Reading the interface of a minibinder against Ruminococcus isochorismatase

The surface this binder covered on the Ruminococcus isochorismatase was mostly loops, with exposed aromatic rings set among asparagines, arginines and lysines. Every binding effect described here, like every structure, was predicted by computer rather than measured.

Target sequence: MRFLLIIDMQEDYTGENRNRKRFPYDIEPLIDNVNNRIDSYSREHIVYIKNQFFWESPKREKSLSKGMNVVSDQIFTKRNNNSFKNIEFASFLREKNVTELEIIGIDGNYCVKATAIAASKAGYEVFLNENCIGIADTKKFRKSKMKMKRIGVRFL

Starting binder, 73 residues: GEAEDDALIREAAYEAGFDAKQTKRLRKIFQAYLDDDPDYDFPADLDDDDDDEDDEMDKMQAAFDSLMKRASQ

In silico complex, binder last:
């Protein structure tokens, strides 16, 4: 059973007031592509991951991206690049008998990469859809992609 | 104060077995916490040569959590 994981699609990274040096993404096409993938999955098979780093104030609300379709309440918050550090998320995937993961969102060099590698090491078949991944540093991503491929991550 | 903060950072770094580079990194993280800095970009500060970026993130999180536990006592 394949689930869709949507990583870090949140307003502080994608919104109008974002730090554009850190988050230089072409937001409208990215959200459109993400929404198209969401439409191809049953809502029970869609998981949203929010990021709130361990040093960030808990008072900062991390809202999901404006314009992205939010069709399930399967939403987890991670404090680190690697989503599998959230034990509730890891247990949820096992309880749902998940075997395959399509991972999309931002950034291809950081949270997406870390989660994809961890998922592959945990025994999931992992698929990345590059059209649905925000990549701030495309030169670095060439290396990141090679590393993920060596570990068994597949690119759609 | 600054002296107390520096002592907390040094103790957490020492317990974690951090070198000077890792200690400087922990200091930046703590400063970002104190300043509530929305623009701090820790992933970009990581050296991706021979280091495992995820392992380094885990080490920093553990050291920071230890630091914060001491600071609350």

In the starting model, the binder's second helix, its third helix and the long loop between them gathered around the target's F54 and W55, while acidic binder residues paired with basic target side chains. Each mutant was made from the best design so far, the current lead, and compared with it.

1. F64L changed a third-helix phenylalanine that rested against the target's F54 and W55. The mutant was predicted to bind less tightly than the starting design and was dropped. Leucine still reached both rings, but binder I29 lost target F54, and binder D58 lost its hydrogen bond to target N80. The larger, flat ring probably seated the surrounding interface better.

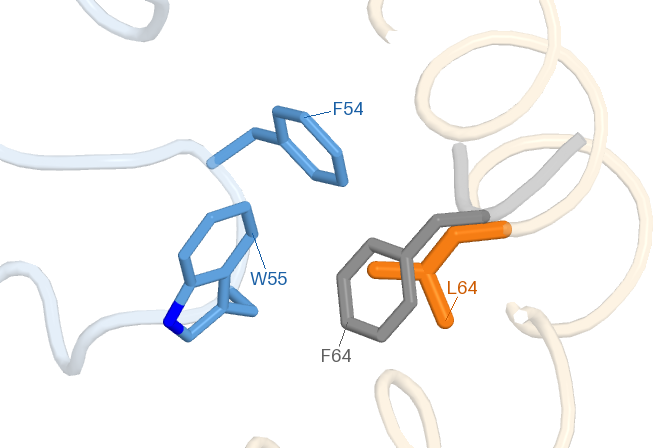
F64L beside target F54 and W55, with the old side chain in gray, the new one in orange and target residues in blue. In every panel, a dashed line is a polar contact in that particular model; some don't hold up in repeat predictions, and the text doesn't count them.

2. D36E, A44S and F64P came together. In the binder's loop, D36 had a salt bridge to target R60 and A44 grazed target Y110, while F64 lay on the F54/W55 pair. The edits were expected to leave the binder holding the target far less tightly. No reliable pose emerged. Proline disrupts helices, which made F64P the natural suspect, although it was not tested alone.

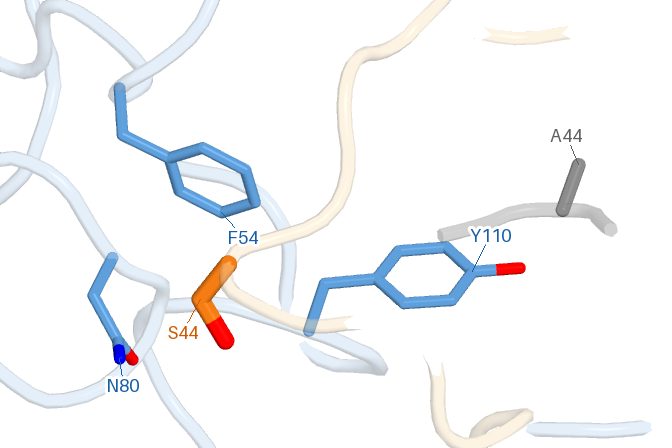
A44S, laid onto the earlier design's pose, with target F54, N80 and Y110.

3. F42M, Q61F and F64V altered the binder's contacts around the aromatic pair. F42 had touched target W55, F64 both rings, and Q61 had leaned on target F54 while hydrogen-bonding to N80. The prediction was a large regression from the current lead. The binder could not be placed with confidence, so blame could not be divided, though valine is a small substitute for phenylalanine and a poor helix former.

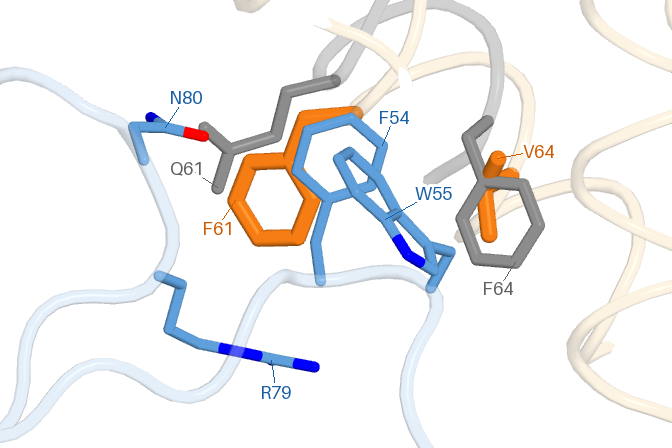
Q61F and F64V with target F54, W55, R79 and N80.

4. M57N and Q61W replaced a third-helix methionine nestled among target F53, F54, N80 and N81, and the glutamine that spanned F54 and N80. The modelled complex held together less tightly than the current lead's. Its geometry was uncertain. Asparagine offers less nonpolar surface than methionine, and tryptophan is much bulkier than glutamine, so either could have hurt.

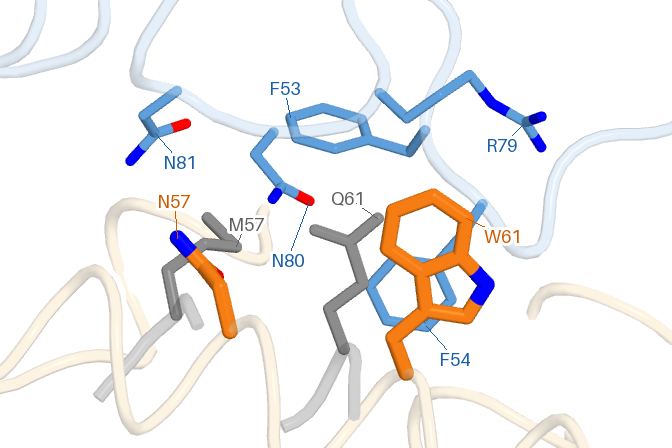
Q61W and M57N with target F53, F54, R79, N80 and N81.

5. I29Q, D39N and Y40K edited the second helix and loop. I29 had touched target F54 and W55, D39 had hydrogen-bonded to target N19, and Y40 had lain against W55 with a backbone hydrogen bond to target R22. By prediction, the edits left the binder attached less tightly. The pose moved: Q29 still met both rings, but N39 only brushed N19, K40 found no lasting partner, and binder F42 left W55. Making the tryptophan's surroundings more polar may have loosened the loop.

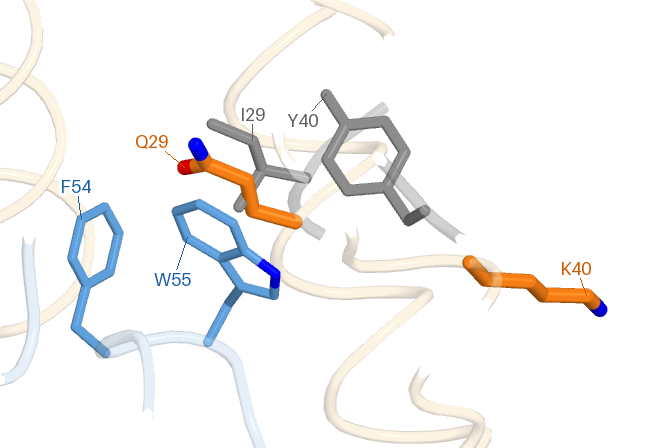
I29Q and Y40K with target F54 and W55.

6. D65Y replaced a third-helix aspartate that formed a salt bridge with target R79. The computed result was a large improvement, and this mutant became the current lead. Y65 settled against target F54 and binder M57 gained target W55, although binder D48 lost its salt bridge to target K140. Extra cover for the exposed rings apparently outweighed the lost charge pairs.

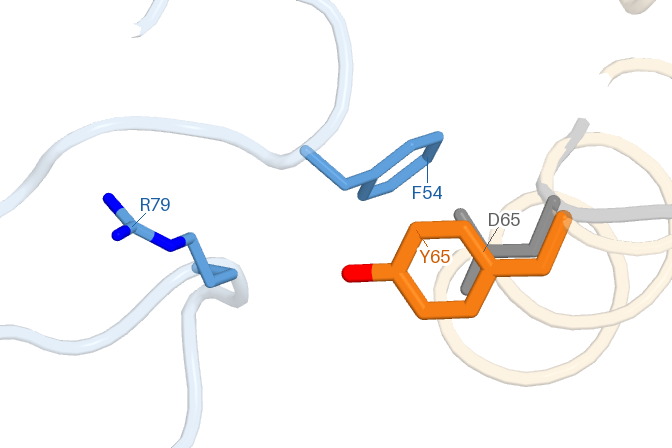
D65Y with target F54 and R79.

7. Y33K, F64Y and Y65D changed the second-helix tyrosine on target W55, the phenylalanine on both rings, and the new tyrosine on target F54. This mutant was predicted to bind far less tightly than the current lead. It gave no trustworthy pose. Undoing the previous gain presumably contributed, and added polarity at binder positions 33 and 64 may have too.

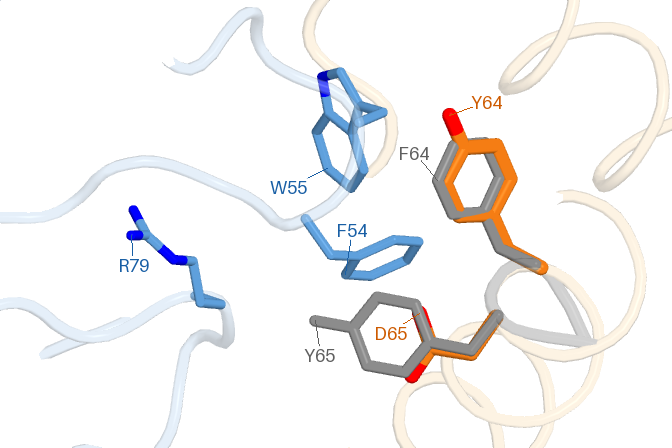
F64Y and Y65D, laid onto the earlier design's pose, with target F54, W55 and R79.

8. Y33H and M60L replaced that same tyrosine on target W55 and a third-helix methionine that just skimmed target F54. Together they were expected to weaken binding. H33 hydrogen-bonded to the backbone of W55 instead of lying against the residue, and binder M57 lost target F53 and W55. Poorer nonpolar contact was a plausible cause, but the edits were not separated.

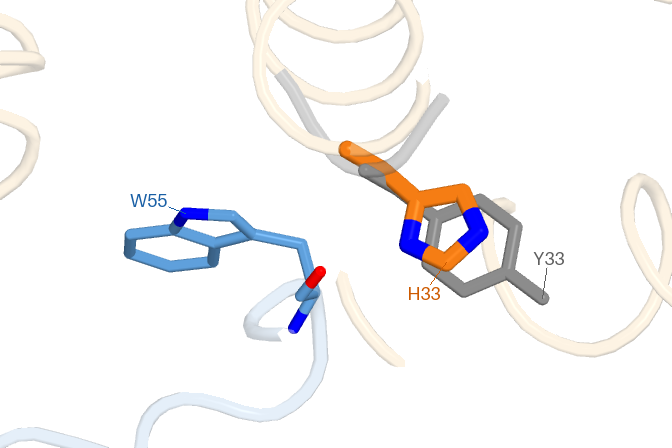
Y33H with target W55.

9. P43L, E53I and Y65E came next. In the current lead, the loop's P43 and the third helix's E53 both touched target Y110, and Y65 touched target F54. The prediction was an improvement, and all three edits were carried forward. L43 and I53 stayed on Y110, binder D54 gained a hydrogen bond to target N81, and E65 had no persistent contact. More hydrophobic company for Y110 may have made up for giving away the tyrosine, though no single edit could be credited.

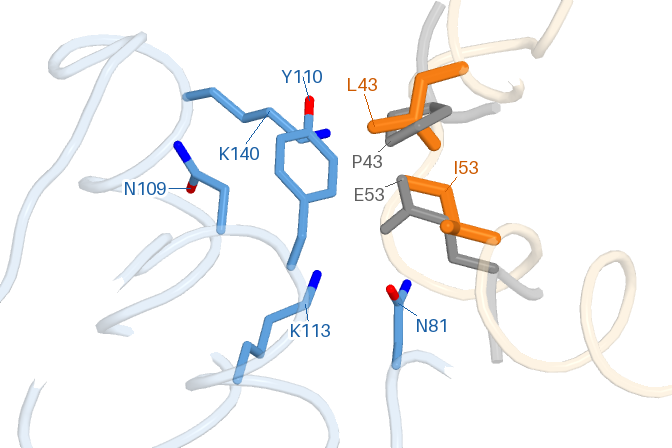
E53I and P43L with target N81, N109, Y110, K113 and K140.

10. D58E and Q61L changed two third-helix residues that hydrogen-bonded to target N80. D58 also paired with target K85, and Q61 touched target F54. The modelled complex was far weaker than the current lead's. E58 kept the N80 bond but met K85 without a salt bridge, while L61 kept only F54, and binder F64 lost target W55. This polar cluster seemed to depend on precise geometry.

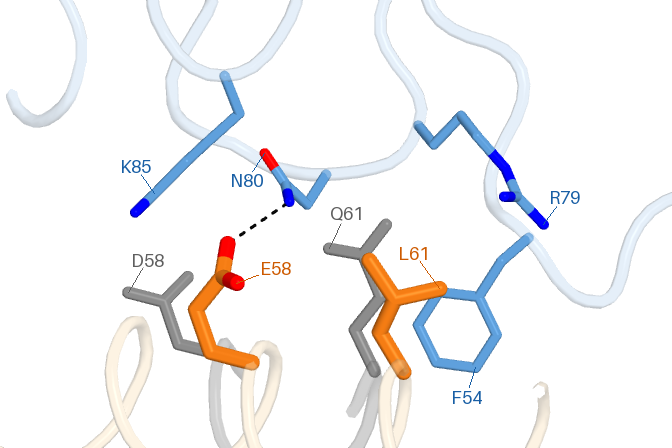
Q61L and D58E with target F54, R79, N80 and K85.

11. Q61L alone replaced the glutamine that linked target F54 and N80. It was predicted to leave the binder holding on far less tightly. Leucine again touched F54 but could not hydrogen-bond to N80, and binder F64 again lost target W55. This edit was therefore enough for a large loss, probably because the amide helped hold the third helix in position.

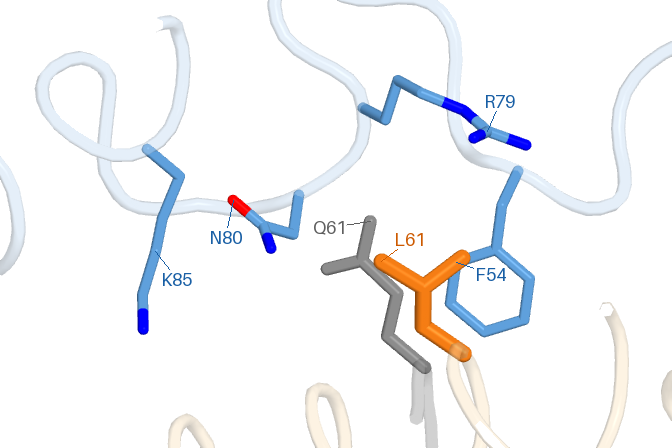
Q61L with target F54, R79, N80 and K85.

12. Y33F, I53Q and F64L altered a tyrosine that by now only brushed target W55, the isoleucine on target Y110, and the phenylalanine on the aromatic pair. The computed outcome was a large step back from the current lead. F33 and L64 both made ring contacts, but Q53 hardly reached Y110, and binder D58 and Q61 lost their hydrogen bonds to target N80. The D58 loss echoed F64L alone, hinting that the ring at 64 supported the polar contacts nearby.

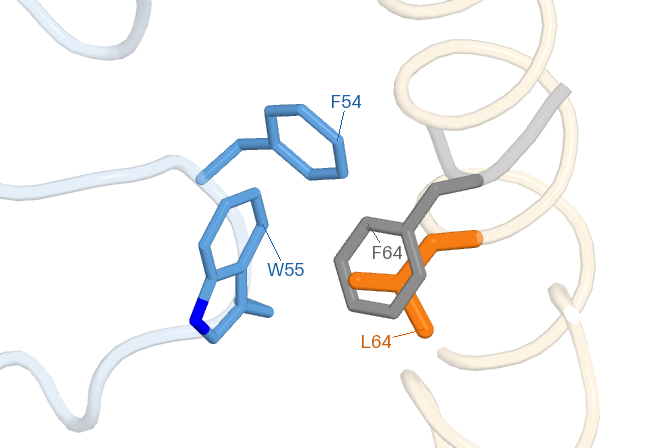
F64L with target F54 and W55.

13. D39P changed a loop aspartate in only light contact with target N19 and R22. The mutant was predicted to bind less tightly than the current lead. The binder shifted, leaving P39 grazing target R60. Binder Y40 lost both target W55 and its backbone bond to R22, and binder D41 no longer lay against R22. Proline's restricted backbone probably reshaped the loop that presented those neighbours.

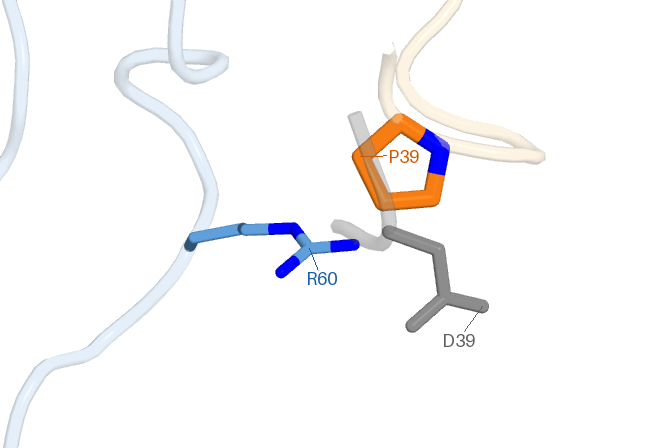
D39P with target R60, the old binder laid onto the new pose.

14. A7R and L43A replaced a first-helix alanine with no regular target contact and the loop leucine on target Y110. They were expected to tighten binding, and both entered the current lead. A43 still touched Y110, R7 made no stable contact, and binder M57 regained target W55 while binder D54 lost its bond to target N81. Position 43 apparently did not need bulk, but the contacts did not clearly explain the gain.

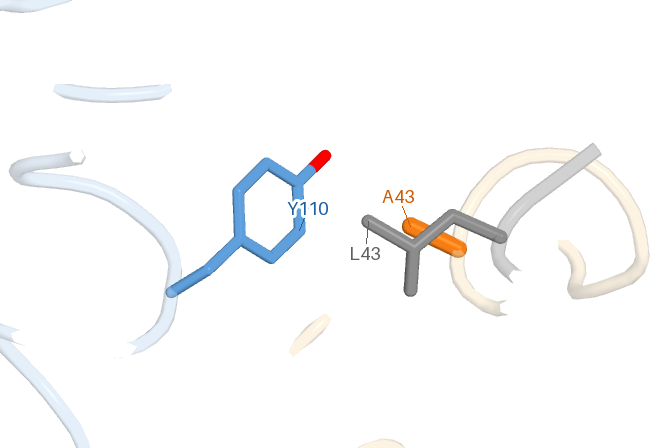
L43A with target Y110.

15. D41T and M60L changed the loop aspartate that lay along target R22 in a salt bridge, and the methionine at the edge of target F54. The prediction was a large regression from the current lead. T41 hydrogen-bonded to R22, and L60 remained marginal. Losing the charge pair probably mattered, though this mutant could not show how much each edit cost.

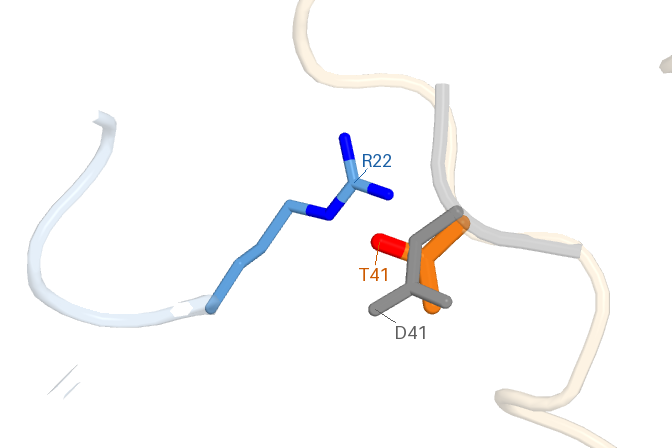
D41T with target R22.

16. D41T, F42S and D51E altered the binder's partners for target R22, W55 and K147 respectively, the last through a salt bridge from the third helix. The modelled complex held far less tightly than the current lead's. In a shifted pose, T41 moved to target Y110, S42 and E51 made only glancing contacts, and the loop's hydrogen bonds from D39 to N19 and from Y40 to R22 disappeared. Removing a charge and a ring side by side likely unmoored the loop.

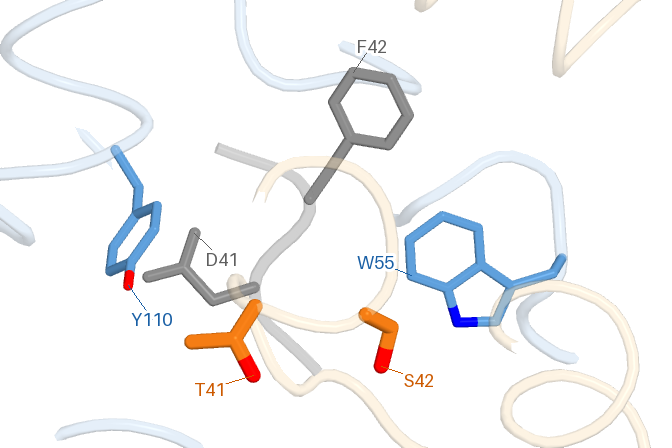
D41T and F42S with target W55 and Y110, the old binder laid onto the new pose.

17. D36W replaced the loop aspartate that held target R60 by a salt bridge and a backbone hydrogen bond. It was predicted to loosen binding. The tryptophan lay against target S57 and K59 instead, which apparently did not repay the loss of the arginine.

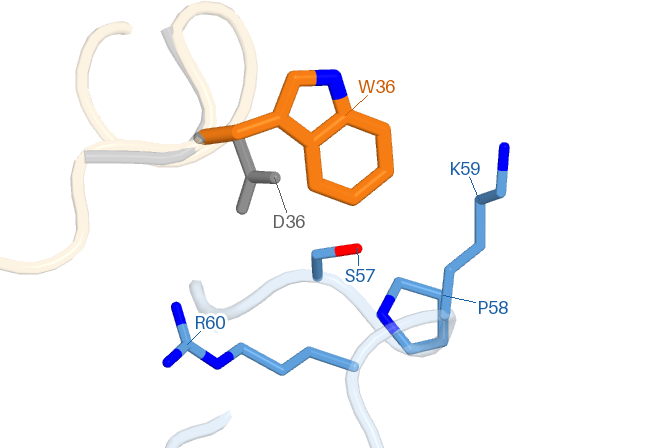
D36W with target S57, P58, K59 and R60.

18. D41T alone replaced the aspartate paired with target R22. The computed result was a regression from the current lead. Threonine still touched R22 but, being neutral, formed no salt bridge, the likely reason for the loss. The drop was smaller than in mutant 15, suggesting that M60L had added a cost there that its faint contact did not explain.

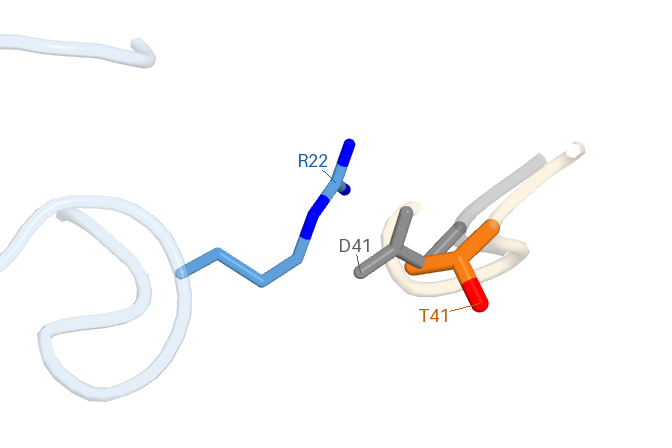
D41T with target R22.

The best design overall was mutant 14, which differed from the start by A7R, P43A, E53I and D65E. It was predicted to bind far better than the starting design, with a confidently modelled interface.

Final sequence: GEAEDDRLIREAAYEAGFDAKQTKRLRKIFQAYLDDDPDYDFAADLDDDDDDIDDEMDKMQAAFESLMKRASQ

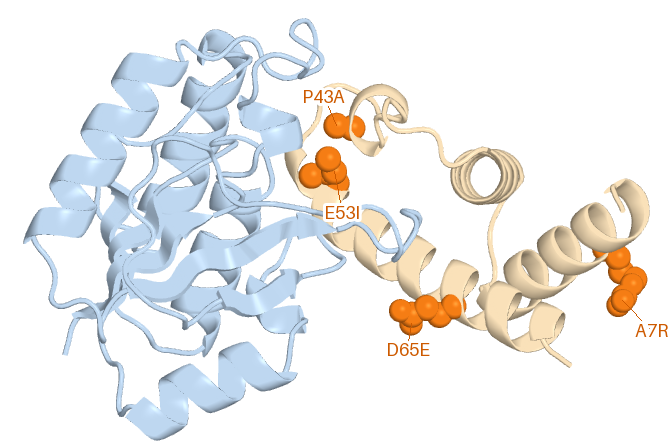
The whole final complex, with the target in pale blue, the binder in pale orange and the side chains that differ from the start as orange spheres.

Against this target, the predictions favored a hydrophobic wrap around its F54 and W55, supplied by binder I29, Y33, Y40, F42, M57 and F64, with phenylalanine preferred to leucine at 64. Tyrosine at binder position 65 clearly beat aspartate, though a later lead did without it. Beside target Y110, the best combination was isoleucine at 53 and alanine at 43, each of which arrived alongside other edits.

Around that core, the predictions favored specific polar partners: binder Q61 and D58 for target N80, and aspartates at 36 and 41 for target R60 and R22. Binder D58 and D51 also paired with target K85 and K147, although neither was tested alone. The changes to avoid were trading those polar partners for hydrophobic or uncharged side chains, putting proline at binder position 39 and, on the evidence of combined edits, proline at 64, leucine at 60, or small or charged residues in place of the rings around target W55.